# Mutations in a minibinder against a Curtobacterium SMI1/KNR4 family protein

The target is an SMI1/KNR4 family protein from Curtobacterium.

Target sequence: MRQRQTTGVERRQLDALAITPEGFRYPERFQQALAQQPLPEITPFMWLSEYEDQATNWAEIVATQFPARTLVPFAKHEDTDDVFCFEATDHSGNPPVHIIHTFTTPGWEYRGTWSTFDVWWEEMEEQHAAWLAEQEAEED

Starting binder sequence: GWKPSKKYRKKMKKKIKVLKKLLKKLDKDLDKVKNDKELAKVVKVHAKEILEYIEENASEEGDYILKDYLLKLAENDPDKFARHFLTMVN

Computed backbone of the complex, before any changes:
């Protein structure tokens, strides 16, 4: 059972994350998405901010496994070890998004990149629509 | 494409379903814990079953990396074990 404490307060929690690398800034569009009630639907992906401590815990996991990278995880695939992370060495406020396969040998974790959060979000909307269509086909 | 295959997703769903059952057993006993000594004892017992499942069903290098990660936590930081295991299966 997942812990469920998603509110507007989580926007402030993201700003206060102790593990955010120096100089890193969350994209404004990301902050706007997390201010929505309810959070935007992106199934089969999920926002790590949906549950208390999940973003912090995934940041600890990613930093432990891939110490040569500087990443801020913010979402993941529900059913796999694939985690979406901002490239936190980019301080522009509009960093690329990487998909990182966790629990793999360092050097093999990189699975793709979107140039910005907006580009990533467009693809997630497409994947969500495809998931909905797949669910409908499987019912009958 | 980065999209994982339908076969891979189905395999992961089955593994996650079993791990969620093991999490439920751990959570039930965690509700009774009153201090760090009891926490360490509860985690030690449940970690044995969880780690045995992971090892018995390991099919790729990532499964052994996960096992070693969780083993280290169970031995050294039971609170973090519970938090990270919950996080990984949700």
């Amino acid at each position: 059972m997942r812990q469920r404490q998603t509110t507007g307060v989580e926007r402030r929690q993201l700003d206060a994350l102790a593990i955010t690398p120096e100089g890193f800034r969350y994209p404004e569009r990301f902050q706007q998405a997390l201010a929505q009630q309810p959070l935007p639907e992106i199934t089969p992906f999920m926002w790590l901010s949906e549950y208390e401590d999940q973003a912090t815990n995934w940041a600890e996991i990613v930093a432990t496994q891939f110490p040569a990278r500087t990443l801020v995880p913010f979402a993941k695939h529900e059913d796999t070890d694939d985690v979406f992370c901002f490239e936190a060495t980019d301080h522009s406020g509009n960093p690329p998004v990487h998909i990182i396969h966790t629990f793999t040998t360092p050097g093999w974790e990189y699975r793709g990149t979107w140039s910005t959060f907006d580009v990533w979000w467009e693809e997630m909307e497409e994947q969500h629509a495809a998931w909905l269509a797949e669910q409908e086909a499987e019912e009958d | 494409g980065w999209k994982p295959s339908k076969k891979y997703r189905k395999k992961m769903k089955k593994k996650i379903k079993v791990l969620k059952k093991l999490l439920k057993k751990l959570d039930k006993d965690l509700d009774k814990v009153k201090n760090d000594k009891e926490l360490a004892k509860v985690v030690k017992v449940h970690a044995k079953e969880i780690l045995e499942y992971i090892e018995e069903n390991a099919s790729e290098e990532g499964d052994y990396i996960l096992k070693d990660y969780l083993l280290k936590l169970a031995e050294n930081d039971p609170d973090k074990f519970a938090r990270h295991f919950l996080t990984m299966v949700n």

All complexes are modelled, and the binding outcomes drawn from them are predictions rather than measurements.

## p.Tyr69Met

The starting binder is the first reference, the best design so far, against which each mutation is judged. Its Tyr69, in helix 3, rests against target Ile61, Thr64 and Phe103. In the p.Tyr69Met variant, the binder's predicted hold is much weaker. No reliable binding mode emerges, suggesting that a flexible chain cannot replace the broad aromatic ring.

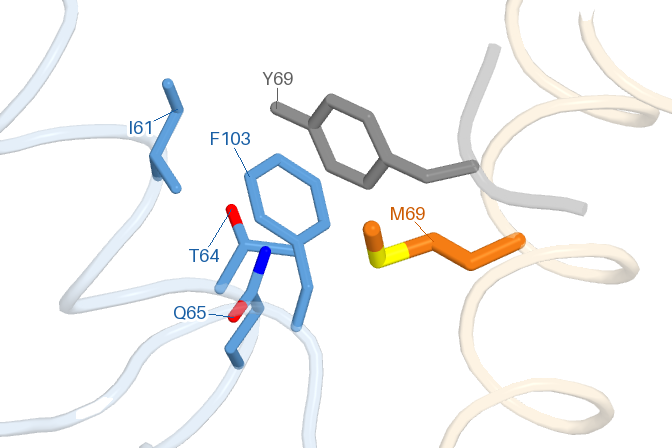
p.Tyr69Met (old side chain gray, new orange) with target Ile61, Thr64, Gln65 and Phe103 (blue). Dashes in these pictures mark polar contacts in a single prediction; the discussion ignores those that don't recur across predictions.

## p.Gly62Tyr

Binder Gly62, in helix 3, only grazes target Phe103. With p.Gly62Tyr, the binder is expected to bind far less tightly. Its placement becomes uncertain, perhaps because there is no room for a ring.

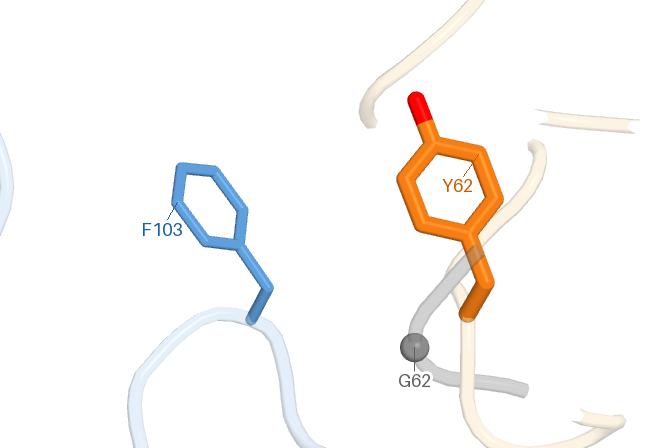
p.Gly62Tyr, overlaid on the reference pose, with target Phe103.

## p.His84Tyr

Binder His84, in helix 4, contacts target Asn57, Glu60 and Ile61, hydrogen-bonding to Glu60. Here p.His84Tyr sharply lowers predicted binding. The complex is poorly defined, but the longer tyrosine probably cannot reproduce histidine's fit and bonding geometry.

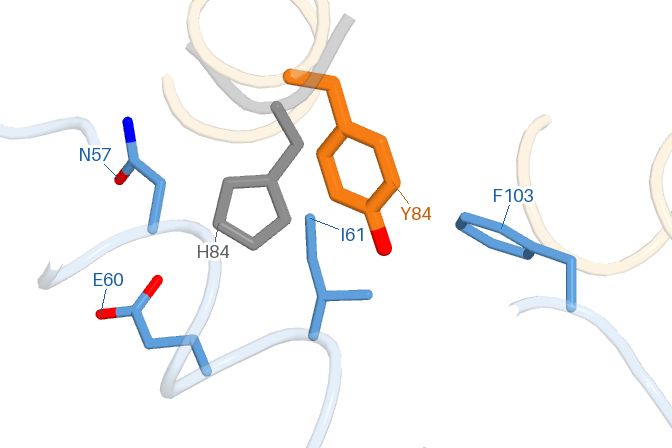
p.His84Tyr, overlaid on the reference pose, with target Asn57, Glu60, Ile61 and Phe103.

## p.Lys13Arg

Binder Lys13, in helix 1, lies against target Asp79 and forms a salt bridge with it. When p.Lys13Arg is introduced, predicted binding improves, and this design becomes the reference. Arg13 keeps both interactions and binder Arg9 also bridges to Asp79, although binder Tyr69 loses contact with target Ile61. Arginine's flat guanidinium group may pair better with the carboxylate.

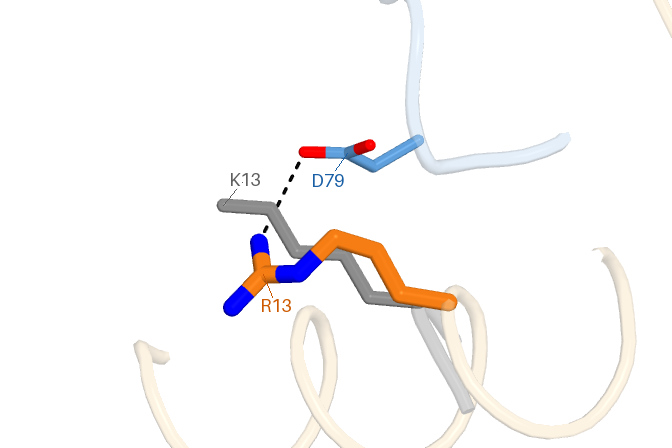
p.Lys13Arg with target Asp79.

## p.Ile65Trp

Binder Ile65, in helix 3, sits against target Phe103 and Thr104. In the p.Ile65Trp variant, the modelled hold on the target is much weaker. Tryptophan keeps both partners and reaches target Gln65 and Pro106, so lost contacts are not the explanation. Its bulk may strain the fit against this loop.

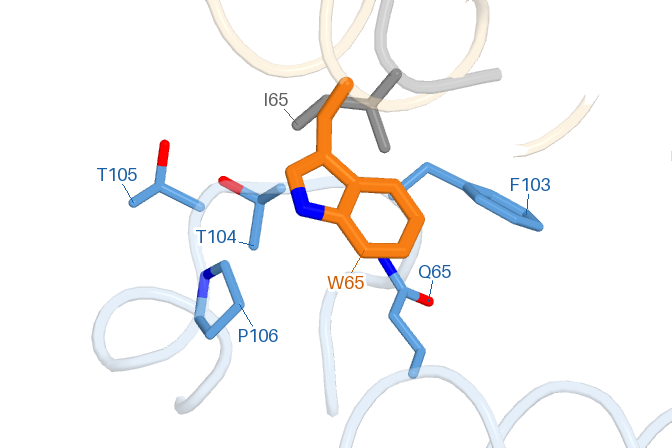
p.Ile65Trp with target Gln65, Phe103, Thr104, Thr105 and Pro106.

## p.Met88Ser

Binder Met88, in helix 4, nestles among target Trp58, Ile61 and Phe103. With p.Met88Ser, the binder is expected to bind far less tightly. It cannot be placed with confidence, and the small, polar serine probably leaves this hydrophobic patch unfilled.

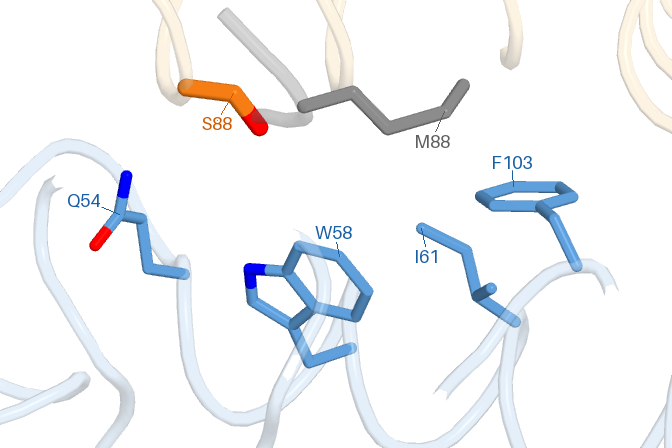
p.Met88Ser, overlaid on the reference pose, with target Gln54, Trp58, Ile61 and Phe103.

## p.Met12Lys

Binder Met12, in helix 1, makes only glancing contact with target Asp79 and Asp81. Here p.Met12Lys raises predicted binding and is carried forward. Lys12 forms a salt bridge with Asp81, while binder Arg9 loses its bridge to Asp79. A positive charge appears to suit this acidic loop better than a nonpolar chain.

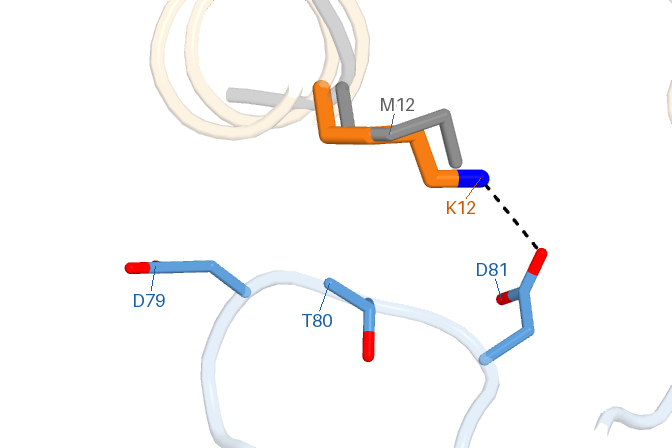
p.Met12Lys with target Asp79, Thr80 and Asp81.

## p.Ile65Glu

This design replaces binder Ile65, beside target Phe103 and Thr104, with an acidic residue. When p.Ile65Glu enters the reference, predicted binding is greatly weakened. Glutamate touches the same residues, but burying its charge against phenylalanine is probably costly. Together with the tryptophan result, this suggests a need for a moderately sized hydrophobic side chain.

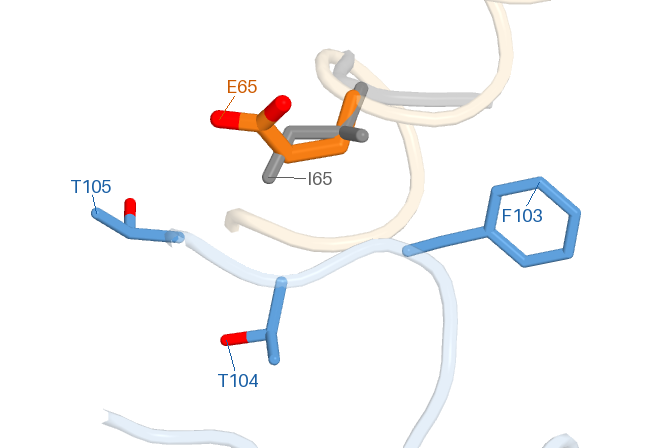
p.Ile65Glu with target Phe103, Thr104 and Thr105.

## p.Tyr8His

Binder Tyr8, in helix 1, leans on target Thr80. In the p.Tyr8His variant, the predicted hold is weaker. Histidine scarcely reaches Thr80, and although binder Lys12 now touches that residue, this apparently does not make up for the smaller ring.

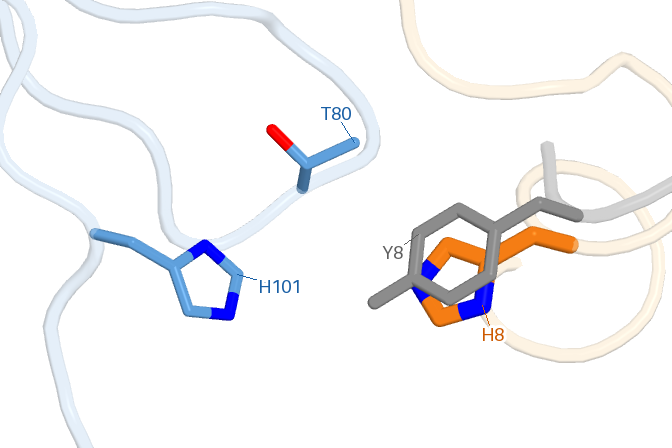
p.Tyr8His with target Thr80 and His101.

## p.His84Arg

Binder His84 lies against target Asn57 and Ile61 and hydrogen-bonds to Glu60. With p.His84Arg, the binder is expected to bind much less tightly. Arg84 keeps these neighbours, forming a hydrogen bond to Asn57 and a salt bridge with Glu60, but binder Arg83 loses those same two interactions. The adjacent arginines seem to compete, and, as with tyrosine, a longer side chain may not fit histidine's place.

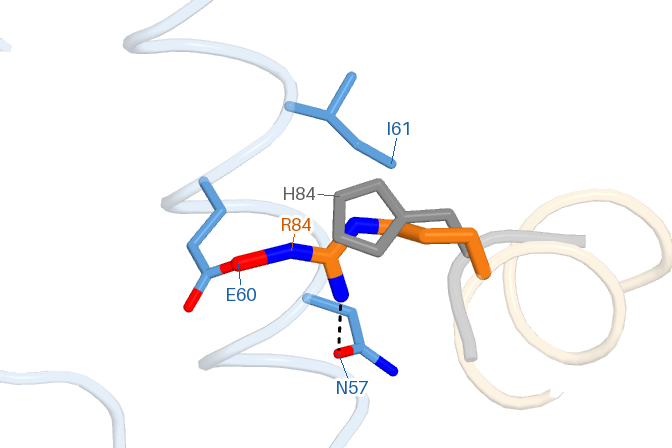
p.His84Arg with target Asn57, Glu60 and Ile61.

## p.Leu66Met

Binder Leu66, in helix 3, contacts target Phe103. Here p.Leu66Met keeps predicted binding about steady and is not retained. Methionine also meets Phe103, while binder Trp2 and Lys12 gain contacts with target Met124 and Thr80, respectively. Either hydrophobic chain seems adequate.

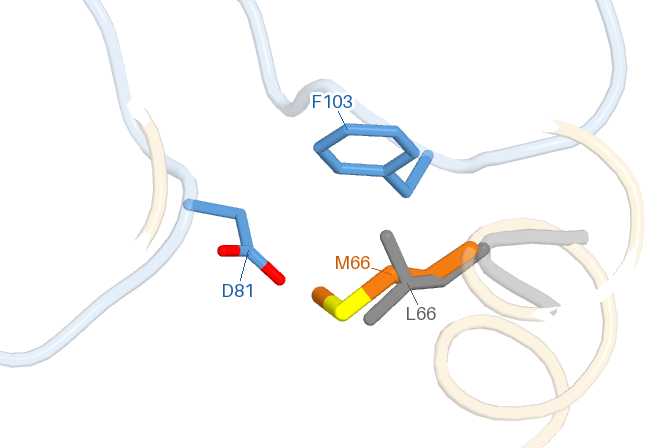
p.Leu66Met with target Asp81 and Phe103.

## p.Asn90Leu

Asn90, in the binder's C-terminal loop, brushes target Met46 and Gln54. When p.Asn90Leu is introduced, predicted binding is essentially unchanged, and the reference stands. Leucine settles against target Tyr51 and Gln54, but packing at a potentially mobile chain end may be worth little.

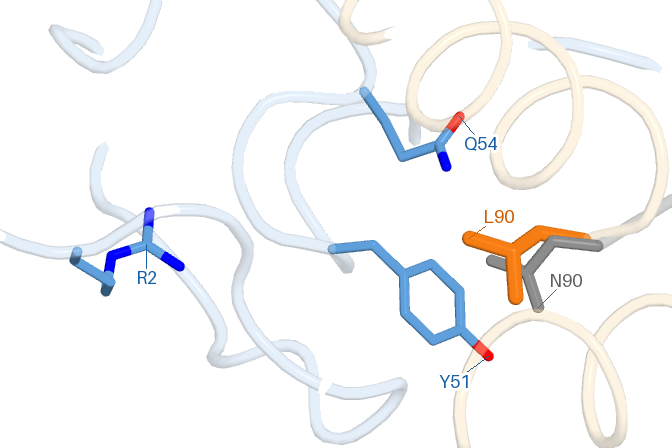
p.Asn90Leu with target Arg2, Tyr51 and Gln54.

## p.Gly62Leu

This design adds a branched side chain at binder Gly62, which lightly contacts target Phe103. In the p.Gly62Leu variant, the predicted hold is far weaker. As with tyrosine, no dependable arrangement is found, suggesting that the site needs glycine's small size or backbone freedom.

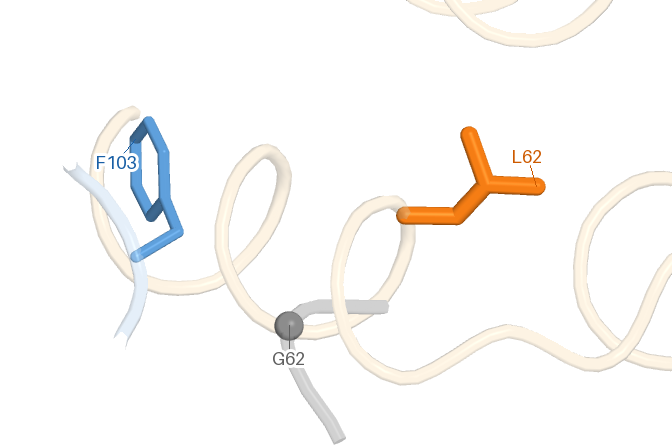
p.Gly62Leu, overlaid on the reference pose, with target Phe103.

## p.Thr87Ala

Binder Thr87, in helix 4, touches target Asn57 and Trp58 and hydrogen-bonds to Asn57. With p.Thr87Ala, the binder is expected to bind more tightly, giving a new reference. Alanine gives up Asn57 but stays against Trp58 and gains a backbone hydrogen bond to it. The smaller side chain may let the helix seat more closely.

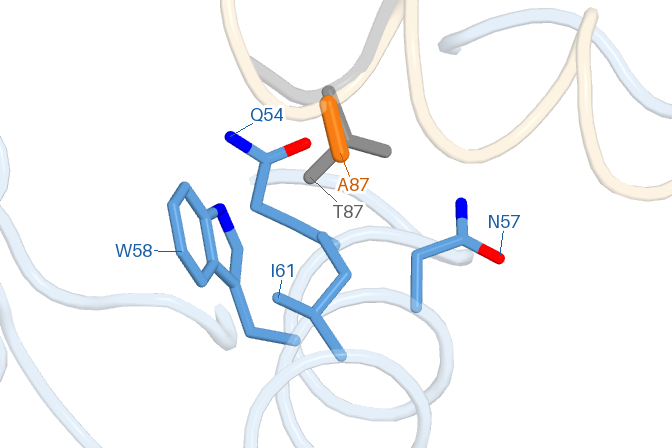
p.Thr87Ala with target Gln54, Asn57, Trp58 and Ile61.

## p.Glu52Lys

Binder Glu52, in helix 2, has no persistent contact with the target. Here p.Glu52Lys keeps computed binding roughly steady and is not adopted. Lysine finds no partner either, so the charge reversal is probably too remote to matter.

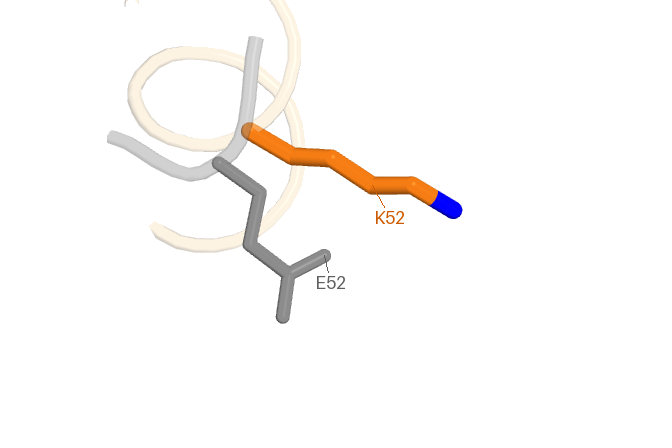
p.Glu52Lys, with no target residue near enough to draw.

## p.Arg83Tyr

Binder Arg83, in helix 4, hydrogen-bonds to target Asn57 and forms a salt bridge with Glu60. When p.Arg83Tyr is introduced into the reference, predicted binding is weakened. Tyrosine merely skims target Arg2, Arg4, Asp53 and Asn57. The lost polar interactions probably outweigh a new contact between binder Lys12 and target Thr80.

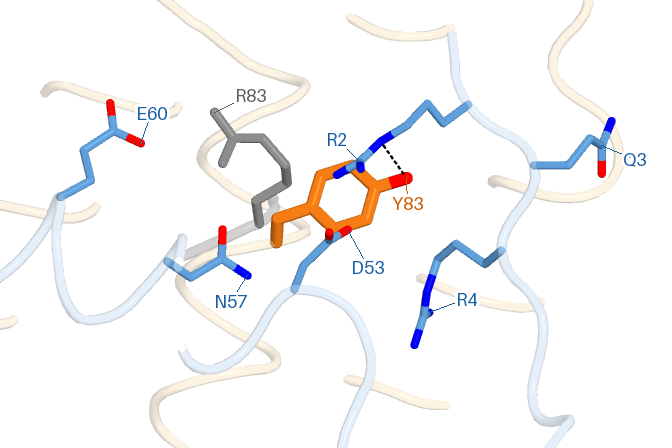
p.Arg83Tyr with target Arg2, Gln3, Arg4, Asp53, Asn57 and Glu60.

## p.Met88Tyr

Binder Met88 makes nonpolar contacts with target Trp58, Ile61 and Phe103. In the p.Met88Tyr variant, the predicted hold is stronger, and the mutation is kept. Tyrosine loses Ile61 but retains both aromatic partners, and it touches and hydrogen-bonds to target Asp81. Binder Lys12 and Asn90 gain contacts with target Asp79 and Tyr51, respectively, and binder Asp27 forms a salt bridge with target Arg2. Unlike serine, tyrosine probably covers the hydrophobic patch while carrying its hydroxyl out to the acidic loop.

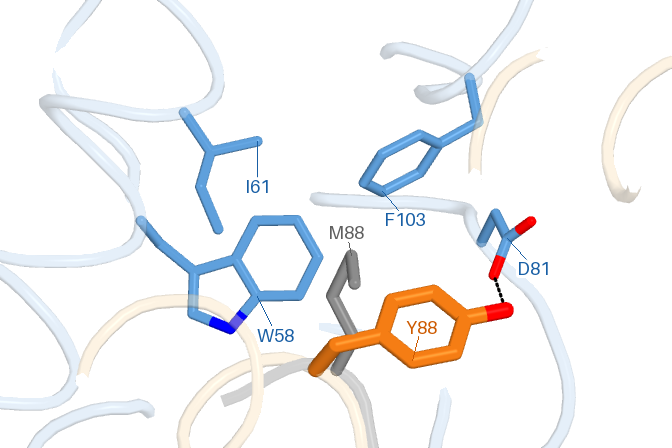
p.Met88Tyr with target Trp58, Ile61, Asp81 and Phe103.

## p.Val45Lys

Binder Val45, in helix 2, has no stable partner on the target. With p.Val45Lys, the binder is expected to bind about as tightly, so valine stays. Lysine also makes no lasting contact. The bridge between binder Asp27 and target Arg2 disappears, suggesting that it contributes little.

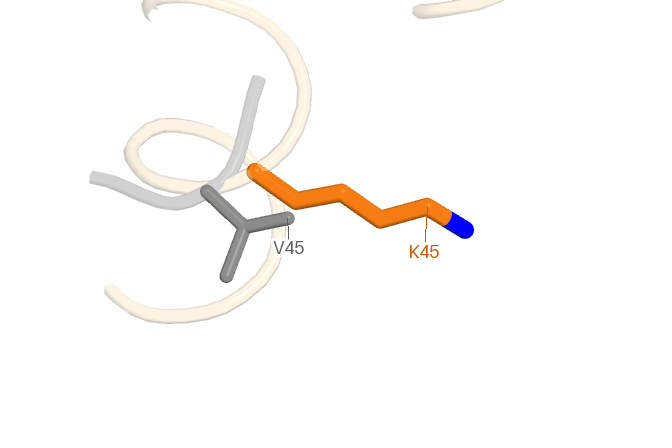
p.Val45Lys, with no target residue near enough to draw.

## The design combining p.Met12Lys, p.Lys13Arg, p.Thr87Ala and p.Met88Tyr

The best design carries these four mutations. It is predicted to bind far better than the starting binder, with a confidently modelled interface.

Final binder sequence: GWKPSKKYRKKKRKKIKVLKKLLKKLDKDLDKVKNDKELAKVVKVHAKEILEYIEENASEEGDYILKDYLLKLAENDPDKFARHFLAYVN

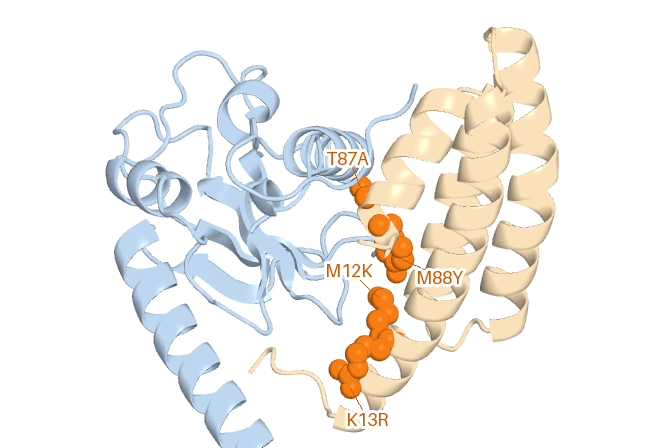
The final complex, with the target pale blue, the binder pale orange and the mutated side chains as orange spheres.

On binder helix 1, the predictions favor positive charge facing target Asp79 and Asp81, supplied by Lys12 and Arg13. Beside them, tyrosine is preferred to histidine at position 8, against target Thr80.

Around target Phe103, they favor a close, largely hydrophobic fit from binder helix 3: glycine at 62, isoleucine at 65, leucine or methionine at 66 and tyrosine at 69. On helix 4, they favor Arg83 and His84 as polar partners for target Asn57 and Glu60, a small alanine at 87 against target Trp58, and a tyrosine at 88 that links the aromatic patch to target Asp81.

The substitutions at binder positions 45, 52 and 90 make little predicted difference. The predictions argue against adding bulk at 62, 65 or 84, placing an acid at 65, removing the ring at 69 or the charge at 83, and putting a small polar residue at 88.